# Reviewing a nanobody interface with ELP6

The starting design is a 124-residue nanobody (VHH) for which modelling finds no reliable placement on its target, human Elongator complex protein 6 (ELP6). Every structure and binding verdict here is a prediction from a modelled interface, and none is measured.

Target sequence: MFVELNNLLNTTPDRAEQGKLTLLCDAKTDGSFLVHHFLSFYLKANCKVCFVALIQSFSHYSIVGQKLGVSLTMARERGQLVFLEGLKSAVDVVFQAQKEPHPLQFLREANAGNLKPLFEFVREALKPVDSGEARWTYPVLLVDDLSVLLSLGMGAVAVLDFIHYCRATVCWELKGNMVVLVHDSGDAEDEENDILLNGLSHQSHLILRAEGLATGFCRDVHGQLRILWRRPSQPAVHRDQSFTYQYKIQDKSVSFFAKGMSPAVL

Starting nanobody: QVQLVESGGGLVQAGGSLRLSCAASGRTFSRYAMAWFRRAPGKEREFVAAISRSGGTTFYTDSVKGRFTISRDHAKNTVSLQMNSLRPEDTAVYYCAADTSGFYLVEPDEYDYWGQGTRVTVSA

Computed backbone of the complex, before any changes:
């Protein structure tokens, strides 16, 4: 986890709020460092984690996790982490000789648009243990990333329905947390992307938006992070708060600077 | 970066209708989520309605749902607010606003660009 990001969010693994949806998004840059941050954060918080990885491999997250002080292999082995590796299994799911139920069966043409099996997988992965002690602090769902579902032909409404069901189960019923990544195409003609982003923003308690810089001359600054705190249950009464920082990604850390305080490099 | 100019305000009787228009400058119009806010005498600005960059998603404050309709026209660089079944409590100065983040926001200080406002008066 990135300590400077925890400082900006005024949080630590032992005092994180529960029942919250966090939206991660990026525009003209790669915001995936935010996914790695929250994955390591919740593992260090002793949470039960269900991670839906729709593009990247377990090895990819494991390599980065080691740099951030977590062993994904150990977390999975001890039952803390349930990892669904999307596209690694895509050939097997699509060409399975017997069409047995699968969480990713929406990859089959006959099942396009049906995300119920994925929701059932998430619910099963995070359900309380009937006869065990409370071993985990709370359940957490991470999804990297929902834009893949749009690229595979899902409608934004179907993806929003999936998230609504997950939020009702994970956040409301189980008092857990959710973190989802969506790529912002920045294209007004991409209506499904725009509908998805805005639909999720209304459900979110926290939005982290990573953006590429307008100039190409700040080589020591990799992007801008906008942090938006929301009160979705009381939007008309409470003041949303927005903060903006420039950032530089390093091998094991991310540095943040107040706007106008960043290093200027020619 | 963008200039916003509202029009269409005026005096109307309760139960009447009025259509506000907001003209936006430049080709960057398609990059903004757009909103209408209003300020009644002696009150702070309050959110009325918003429309996404694509126009595919719209949002309304509870007191105007079913009466007001926000729309946008990318070819004309305009955002409109159709106000039906007007009530005296709808009396306010109406402002058009643009957001650079692309998200719908309800707080006025989260918006980067504002019009000058157009006055709507609803008589009993």
């Amino acid at each position: 986890m990135f300590v400077e990001l925890n400082n900006l969010l005024n949080t630590t693994p032992d005092r994180a709020e529960q029942g919250k949806l966090t939206l991660l998004c990026d525009a003209k840059t790669d915001g995936s460092f935010l996914v790695h941050h929250f994955l390591s954060f919740y593992l260090k918080a002793n949470c039960k984690v269900c991670f839906v990885a729709l593009i990247q491999s377990f090895s990819h997250y494991s390599i980065v996790g080691q740099k951030l002080g977590v062993s994904l292999t150990m977390a999975r082995e001890r039952g803390q982490l349930v990892f669904l590796e999307g596209l690694k299994s895509a050939v097997d799911v699509v060409f399975q000789a017997q069409k047995e139920p699968h969480p990713l069966q929406f990859l089959r043409e006959a099942n396009a648009g049906n995300l119920k099996p994925l929701f059932e997988f998430v619910r099963e992965a995070l359900k309380p243990v009937d006869s065990g002690e409370a071993r985990w602090t709370y359940p957490v769902l991470l999804v990297d990333d929902l834009s893949v579902l749009l690229s595979l032909g899902m409608g934004a409404v179907a993806v929003l329905d999936f998230i609504h069901y997950c939020r009702a189960t994970v956040c409301w019923e189980l008092k857990g947390n959710m973190v989802v990544l969506v790529h912002d195409s920045g294209d007004a003609e991409d209506e499904e992307n725009d509908i998805l982003l805005n639909g999720l923003s209304h459900q979110s308690h926290l939005i982290l938006r990573a953006e590429g810089l307008a100039t190409g001359f700040c080589r020591d600054v990799h992007g801008q992070l906008r942090i938006l705190w929301r009160r979705p249950s009381q939007p008309a009464v409470h003041r949303d708060q927005s903060f903006t920082y420039q950032y530089k990604i390093q091998d094991k850390s991310v540095s943040f600077f107040a706007k106008g305080m960043s290093p200027a490099v020619l | 970066q963008v200039q916003l100019v509202e029009s269409g305000g005026g005096l109307v009787q309760a139960g009447g209708s009025l259509r506000l228009s907001c003209a936006a400058s430049g080709r960057t119009f398609s990059r903004y989520a757009m909103a209408w806010f209003r300020r009644a005498p002696g009150k702070e600005r309050e959110f009325v309605a918003a429309i996404s960059r694509s126009g595919g998603t719209t949002f309304y404050t509870d007191s105007v749902k079913g009466r007001f309709t926000i729309s946008r026209d990318h070819a004309k660089n305009t955002v409109s607010l159709q106000m039906n079944s007007l009530r005296p409590e709808d009396t306010a100065v109406y402002y058009c606003a643009a957001d650079t983040s692309g998200f719908y926001l309800v707080e006025p200080d989260e918006y980067d660009y504002w019009g000058q406002g157009t006055r709507v008066t609803v008589s009993a």

Residues are numbered sequentially along each chain, without an antibody numbering scheme. All edits are to the binder, and each step is compared with the working design, the best one so far.

## The three CDR loops

Step 1 computes Arg27→Phe/Arg31→Lys/Thr57→Ser against the starting design, and the outcome is flat for binding. In CDR1, one positive charge gives way to an aromatic ring and another changes shape, while CDR2 loses a methyl group. Neither version settles convincingly on ELP6, so there are no contacts to compare, and the starting design stays.

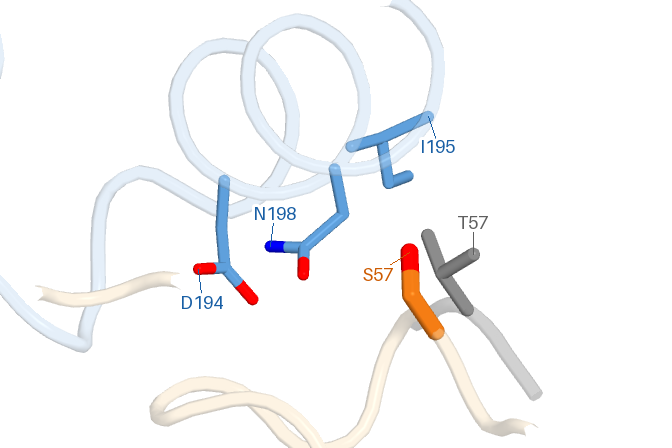
Thr57→Ser is shown with the old side chain in gray, the new one in orange, and target Asp194, Ile195 and Asn198 in blue. In every panel, a dashed line is a polar contact in that particular model; the text follows the consensus of the predictions, so the two can differ.

In step 2, adding Ala33→Val/Phe103→Tyr/Val106→Thr/Glu107→Ser is predicted to make binding much tighter. The nanobody now has a credible placement. In CDR3, Tyr103 lies against target Leu197 and Ser201 on a helix and target Ile207, Arg209 and Leu228 on strands, a largely nonpolar patch that suits a ring. Binder Thr106 hydrogen-bonds to target Asp240 and to the backbone of target His238 and Asp240, helped by a hydroxyl that valine lacks. Binder Ser107 rests against target Arg239, while Val33 in CDR1 makes no lasting contact.

The contacts suggest that CDR3 drives the gain, but no single edit is isolated. All four enter the working design.

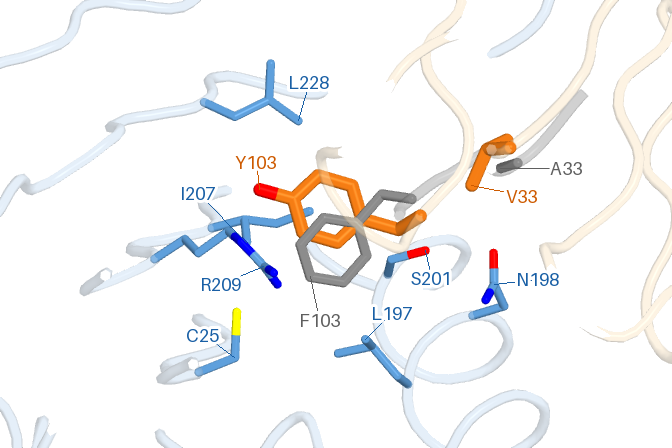
Phe103→Tyr and Ala33→Val are shown with target residues including Leu197, Ser201, Ile207, Arg209 and Leu228.

Following Val33→Ala/Thr57→Tyr/Tyr103→Phe in step 3, the binder is expected to hold ELP6 about as tightly as the working design. Phe103 keeps target Ser201, Ile207 and Leu228, trading Leu197 and Arg209 for Asn198. In CDR2, Tyr57 reaches target Gly199 as well as the Asn198 that threonine touches, while binder Phe59 loses its contact with that asparagine.

With Tyr57 present, then, neither Val33 nor the Tyr103 hydroxyl is essential. This hints that the edits at 106 and 107 matter in step 2, although gains and losses could be cancelling here. The working design is unchanged.

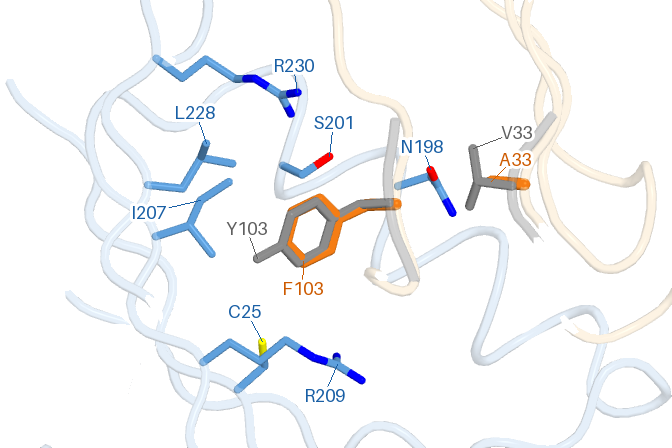
Tyr103→Phe and Val33→Ala are shown with target residues including Asn198, Ser201, Ile207 and Leu228.

## CDR1, CDR2 and the target helix

Step 4 computes Ser30→Arg/Thr57→Tyr against the working design, with a positive outcome for binding. In CDR1, Ser30 only grazes target Ala188, whereas the longer arginine lies against it. The new charge also suits this acidic target loop, which carries Asp184 and Glu189. Binder Tyr57 again covers target Asn198 and Gly199, and binder Phe59 again gives up its contact with the asparagine.

Glycine leaves an open spot on a helix, which a broad ring plausibly covers better than threonine does. Neither edit is tested alone, so the gain belongs to the pair, and both are carried forward.

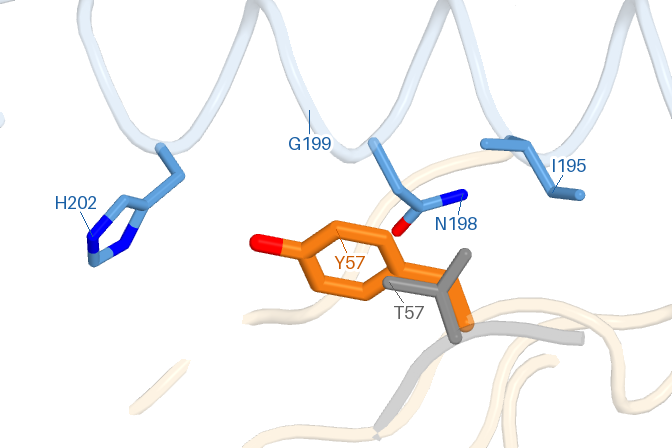
Thr57→Tyr is shown with target Ile195, Asn198, Gly199 and His202.

In step 5, adding Arg27→Phe is predicted to make binding much weaker. Arg27 in CDR1 has no persistent contact with ELP6, yet with phenylalanine there the whole nanobody loses its reliable placement. The contacts do not explain this, and an indirect effect on loop shape is only a possibility. The edit is dropped.

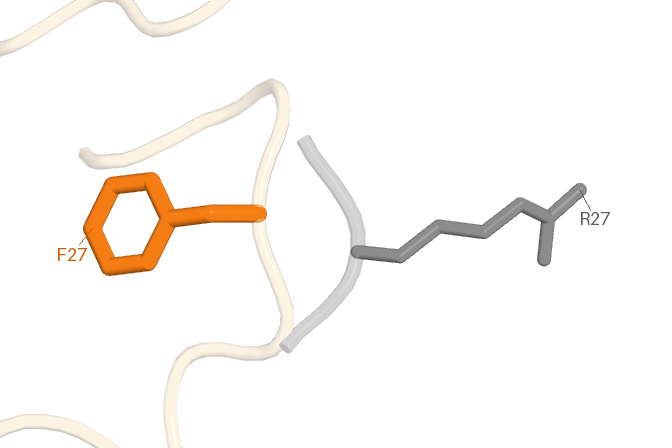
Arg27→Phe is shown with the old binder laid onto the new pose and no target residue close enough to draw.

Following Ser52→Lys in step 6, the binder is expected to hold the target far less tightly. Ser52 in CDR2 hydrogen-bonds to target Asp194 on the helix, and the lysine variant has no dependable pose. A positive charge beside an aspartate looks attractive, but the likely reading is that this position has room for a short hydroxyl and cannot fit a long, charged chain. Ser52 stays.

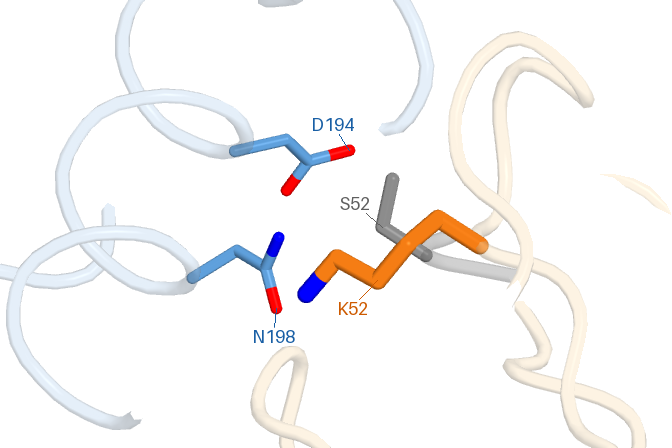
Ser52→Lys is shown with target Asp194 and Asn198.

## The CDR3 flank and the framework

Step 7 computes Asp109→Glu against the working design, and binding comes out flat. Asp109 in CDR3 has no steady partner, while the longer glutamate reaches a salt bridge with target Arg239. Binder Phe47 and Thr106 pick up target Ala236 and Pro235, respectively, and binder Arg31 no longer sits near the like charge of target Lys28.

These apparent gains bring no net benefit, perhaps because a salt bridge to a loop competes with water and restrains flexible side chains. The edit is not kept.

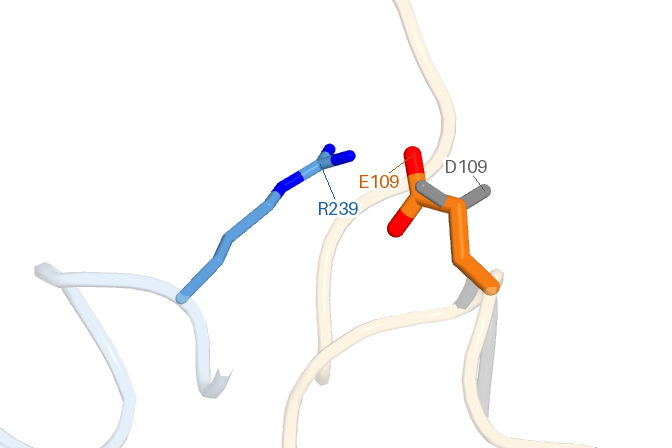
Asp109→Glu is shown with target Arg239.

In step 8, adding Lys65→Glu should leave predicted binding about the same. Neither side chain at this framework position engages ELP6. Elsewhere, binder Thr106 gains packing and a hydrogen bond to the backbone at target His238, binder Ser107 loses target Arg239, and binder Arg31 is again clear of target Lys28. The charge reversal appears tolerated, but the working design stays as it is.

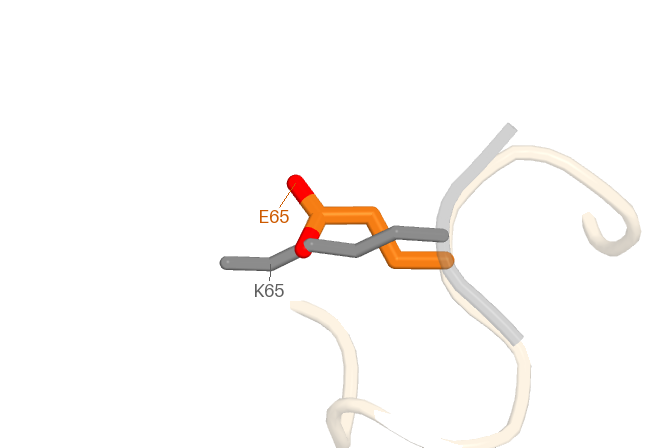
Lys65→Glu is shown with no target residue near enough to draw.

Following Thr61→Glu/Lys65→Glu in step 9, the binder is expected to hold ELP6 slightly more tightly. Framework Thr61 has no stable contact, whereas Glu61 just brushes target Ala236. Binder Glu65 still has no partner. Because Lys65→Glu alone is neutral, the small gain seems to depend on Glu61, alone or in combination, though so faint a contact explains little. Both edits join the working design.

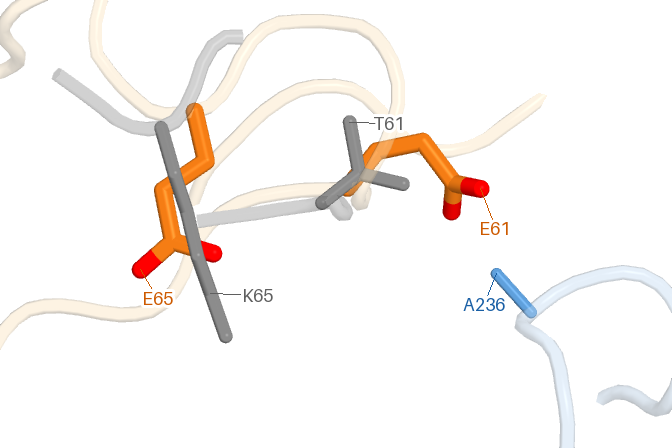
Thr61→Glu/Lys65→Glu is shown with target Ala236.

## CDR1 alongside CDR3

Step 10 computes Arg27→Phe against this updated working design, and the outcome is strongly negative for binding. As in step 5, an arginine with no steady target contact is replaced and the placement becomes unreliable. The framework glutamates do not change that response, and Arg27 stays.

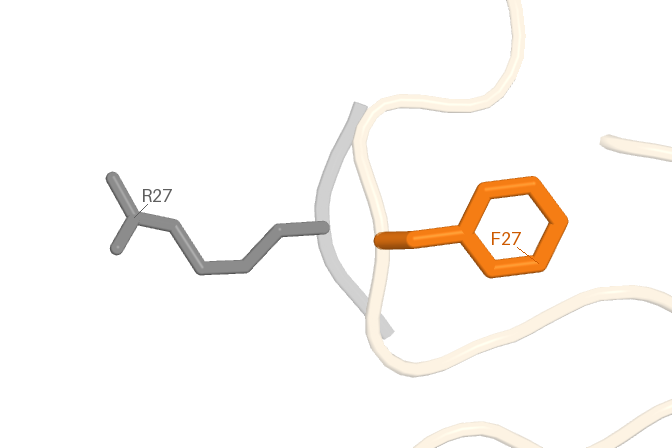
Arg27→Phe is shown with the earlier binder overlaid on the new pose and no target residue within drawing range.

In step 11, adding Arg27→Phe/Asp109→Glu is predicted to make binding much weaker. Neither original residue holds on to ELP6, and the variant cannot be placed with confidence. Since Arg27→Phe does the same alone, it is the likely cause, and Glu109 fails to compensate. Both edits are dropped.

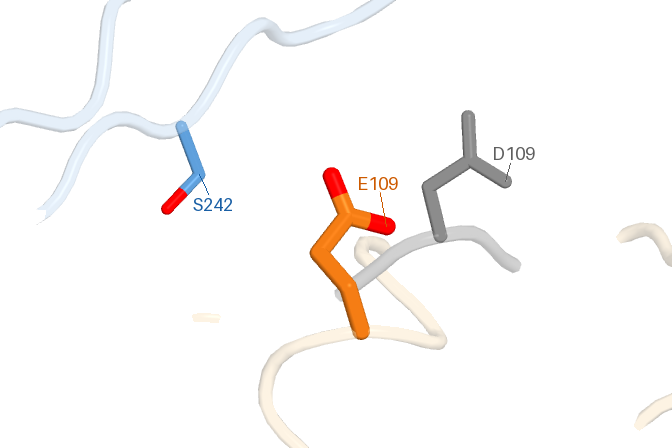
Asp109→Glu is shown with target Ser242.

Following Arg27→Phe/Glu61→Thr/Leu105→Met in step 12, the binder is expected to hold the target about as tightly as the working design. The pose survives, with Phe27 making no lasting contact. Thr61 gives up the light touch on target Ala236, and Met105 in CDR3 sits against target Leu228 just as leucine does. One or both companion edits apparently make Phe27 tolerable, but nothing is carried forward.

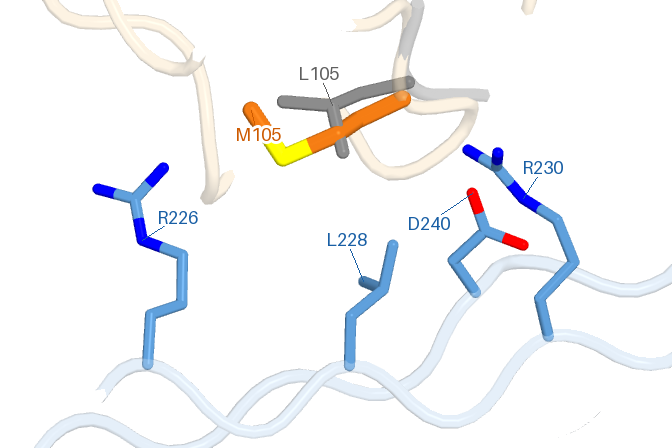
Leu105→Met is shown with target Arg226, Leu228, Arg230 and Asp240.

Step 13 computes Arg27→Phe/Leu105→Met against the working design, with a flat outcome for binding. Phe27 again has no partner and Met105 keeps the nonpolar contact with target Leu228, while binder Glu110 loses its salt bridge to target Arg226.

This variant differs from that of step 10 only by Leu105→Met, so methionine is what offsets Phe27 in the predictions, and restoring Thr61 is unnecessary. The contacts do not reveal why, and methionine is untested with Arg27 in place. The pair is not adopted.

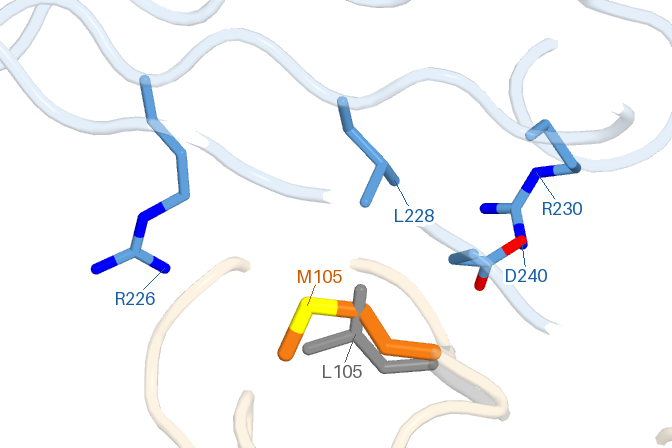
Leu105→Met appears among target Arg226, Leu228, Arg230 and Asp240.

In step 14, adding Asp109→Glu should make no real difference to predicted binding. This time glutamate, like aspartate, finds no steady partner, so the salt bridge of step 7 looks unreliable. Binder Thr106 gains a hydrogen bond to the backbone of target Ala236 and touches target Val237 and His238. Meanwhile binder Ser107 and Pro108 lose target Arg239, and binder Glu110 loses its salt bridge to target Arg226. CDR3 seems to exchange one set of contacts for another, and Asp109 stays.

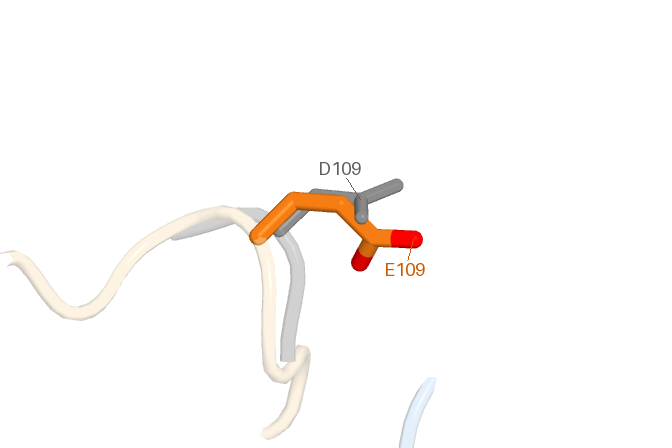
Asp109→Glu is shown with no target residue close enough to include.

## The whole interface

The best design overall is the one from step 9, which carries Ser30→Arg/Ala33→Val/Thr57→Tyr/Thr61→Glu/Lys65→Glu/Phe103→Tyr/Val106→Thr/Glu107→Ser. It is predicted to bind far better than the starting design, with moderate confidence in the modelled interface.

Final nanobody: QVQLVESGGGLVQAGGSLRLSCAASGRTFRRYVMAWFRRAPGKEREFVAAISRSGGYTFYEDSVEGRFTISRDHAKNTVSLQMNSLRPEDTAVYYCAADTSGYYLTSPDEYDYWGQGTRVTVSA

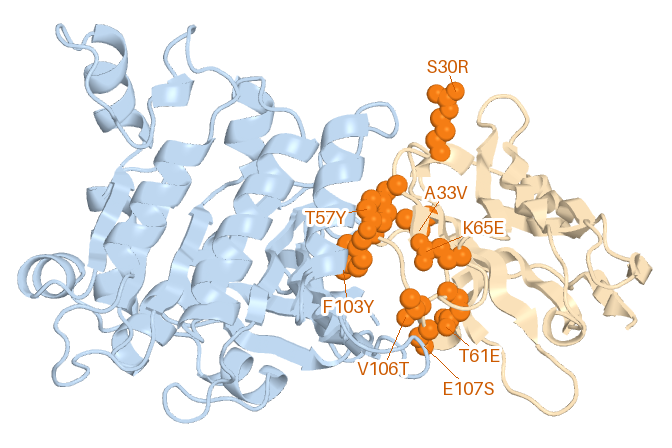
The whole final complex is shown with the target in pale blue, the binder in pale orange, and side chains that differ from the start as orange spheres.

The predictions favor a CDR3 with a nonpolar center and polar edges. That means an aromatic ring at 103 for the patch around target Ile207 and Leu228, a hydrophobic side chain at 105, and small hydroxyl residues at 106 and 107 for target Asp240 and Arg239. Unedited residues support this arrangement, though their importance is untested. Binder Tyr104 hydrogen-bonds to target Asn198, His202 and Arg230, and binder Asp99 and Glu110 form salt bridges with target Arg226.

Along the helix and the acidic loop, the predictions favor a small hydrogen-bonding residue at 52, which joins binder Arg53 and Ser54 around target Asp194. They also favor Tyr57 together with Arg30. In the final model, the ring covers target Asn198 and Gly199, and the arginine forms a salt bridge with target Glu189.

The framework glutamates add only a slight predicted benefit, and lengthening the acid at 109 adds none. The edits to avoid, on these predictions, are lysine at 52 and phenylalanine at 27 unless it comes with Met105.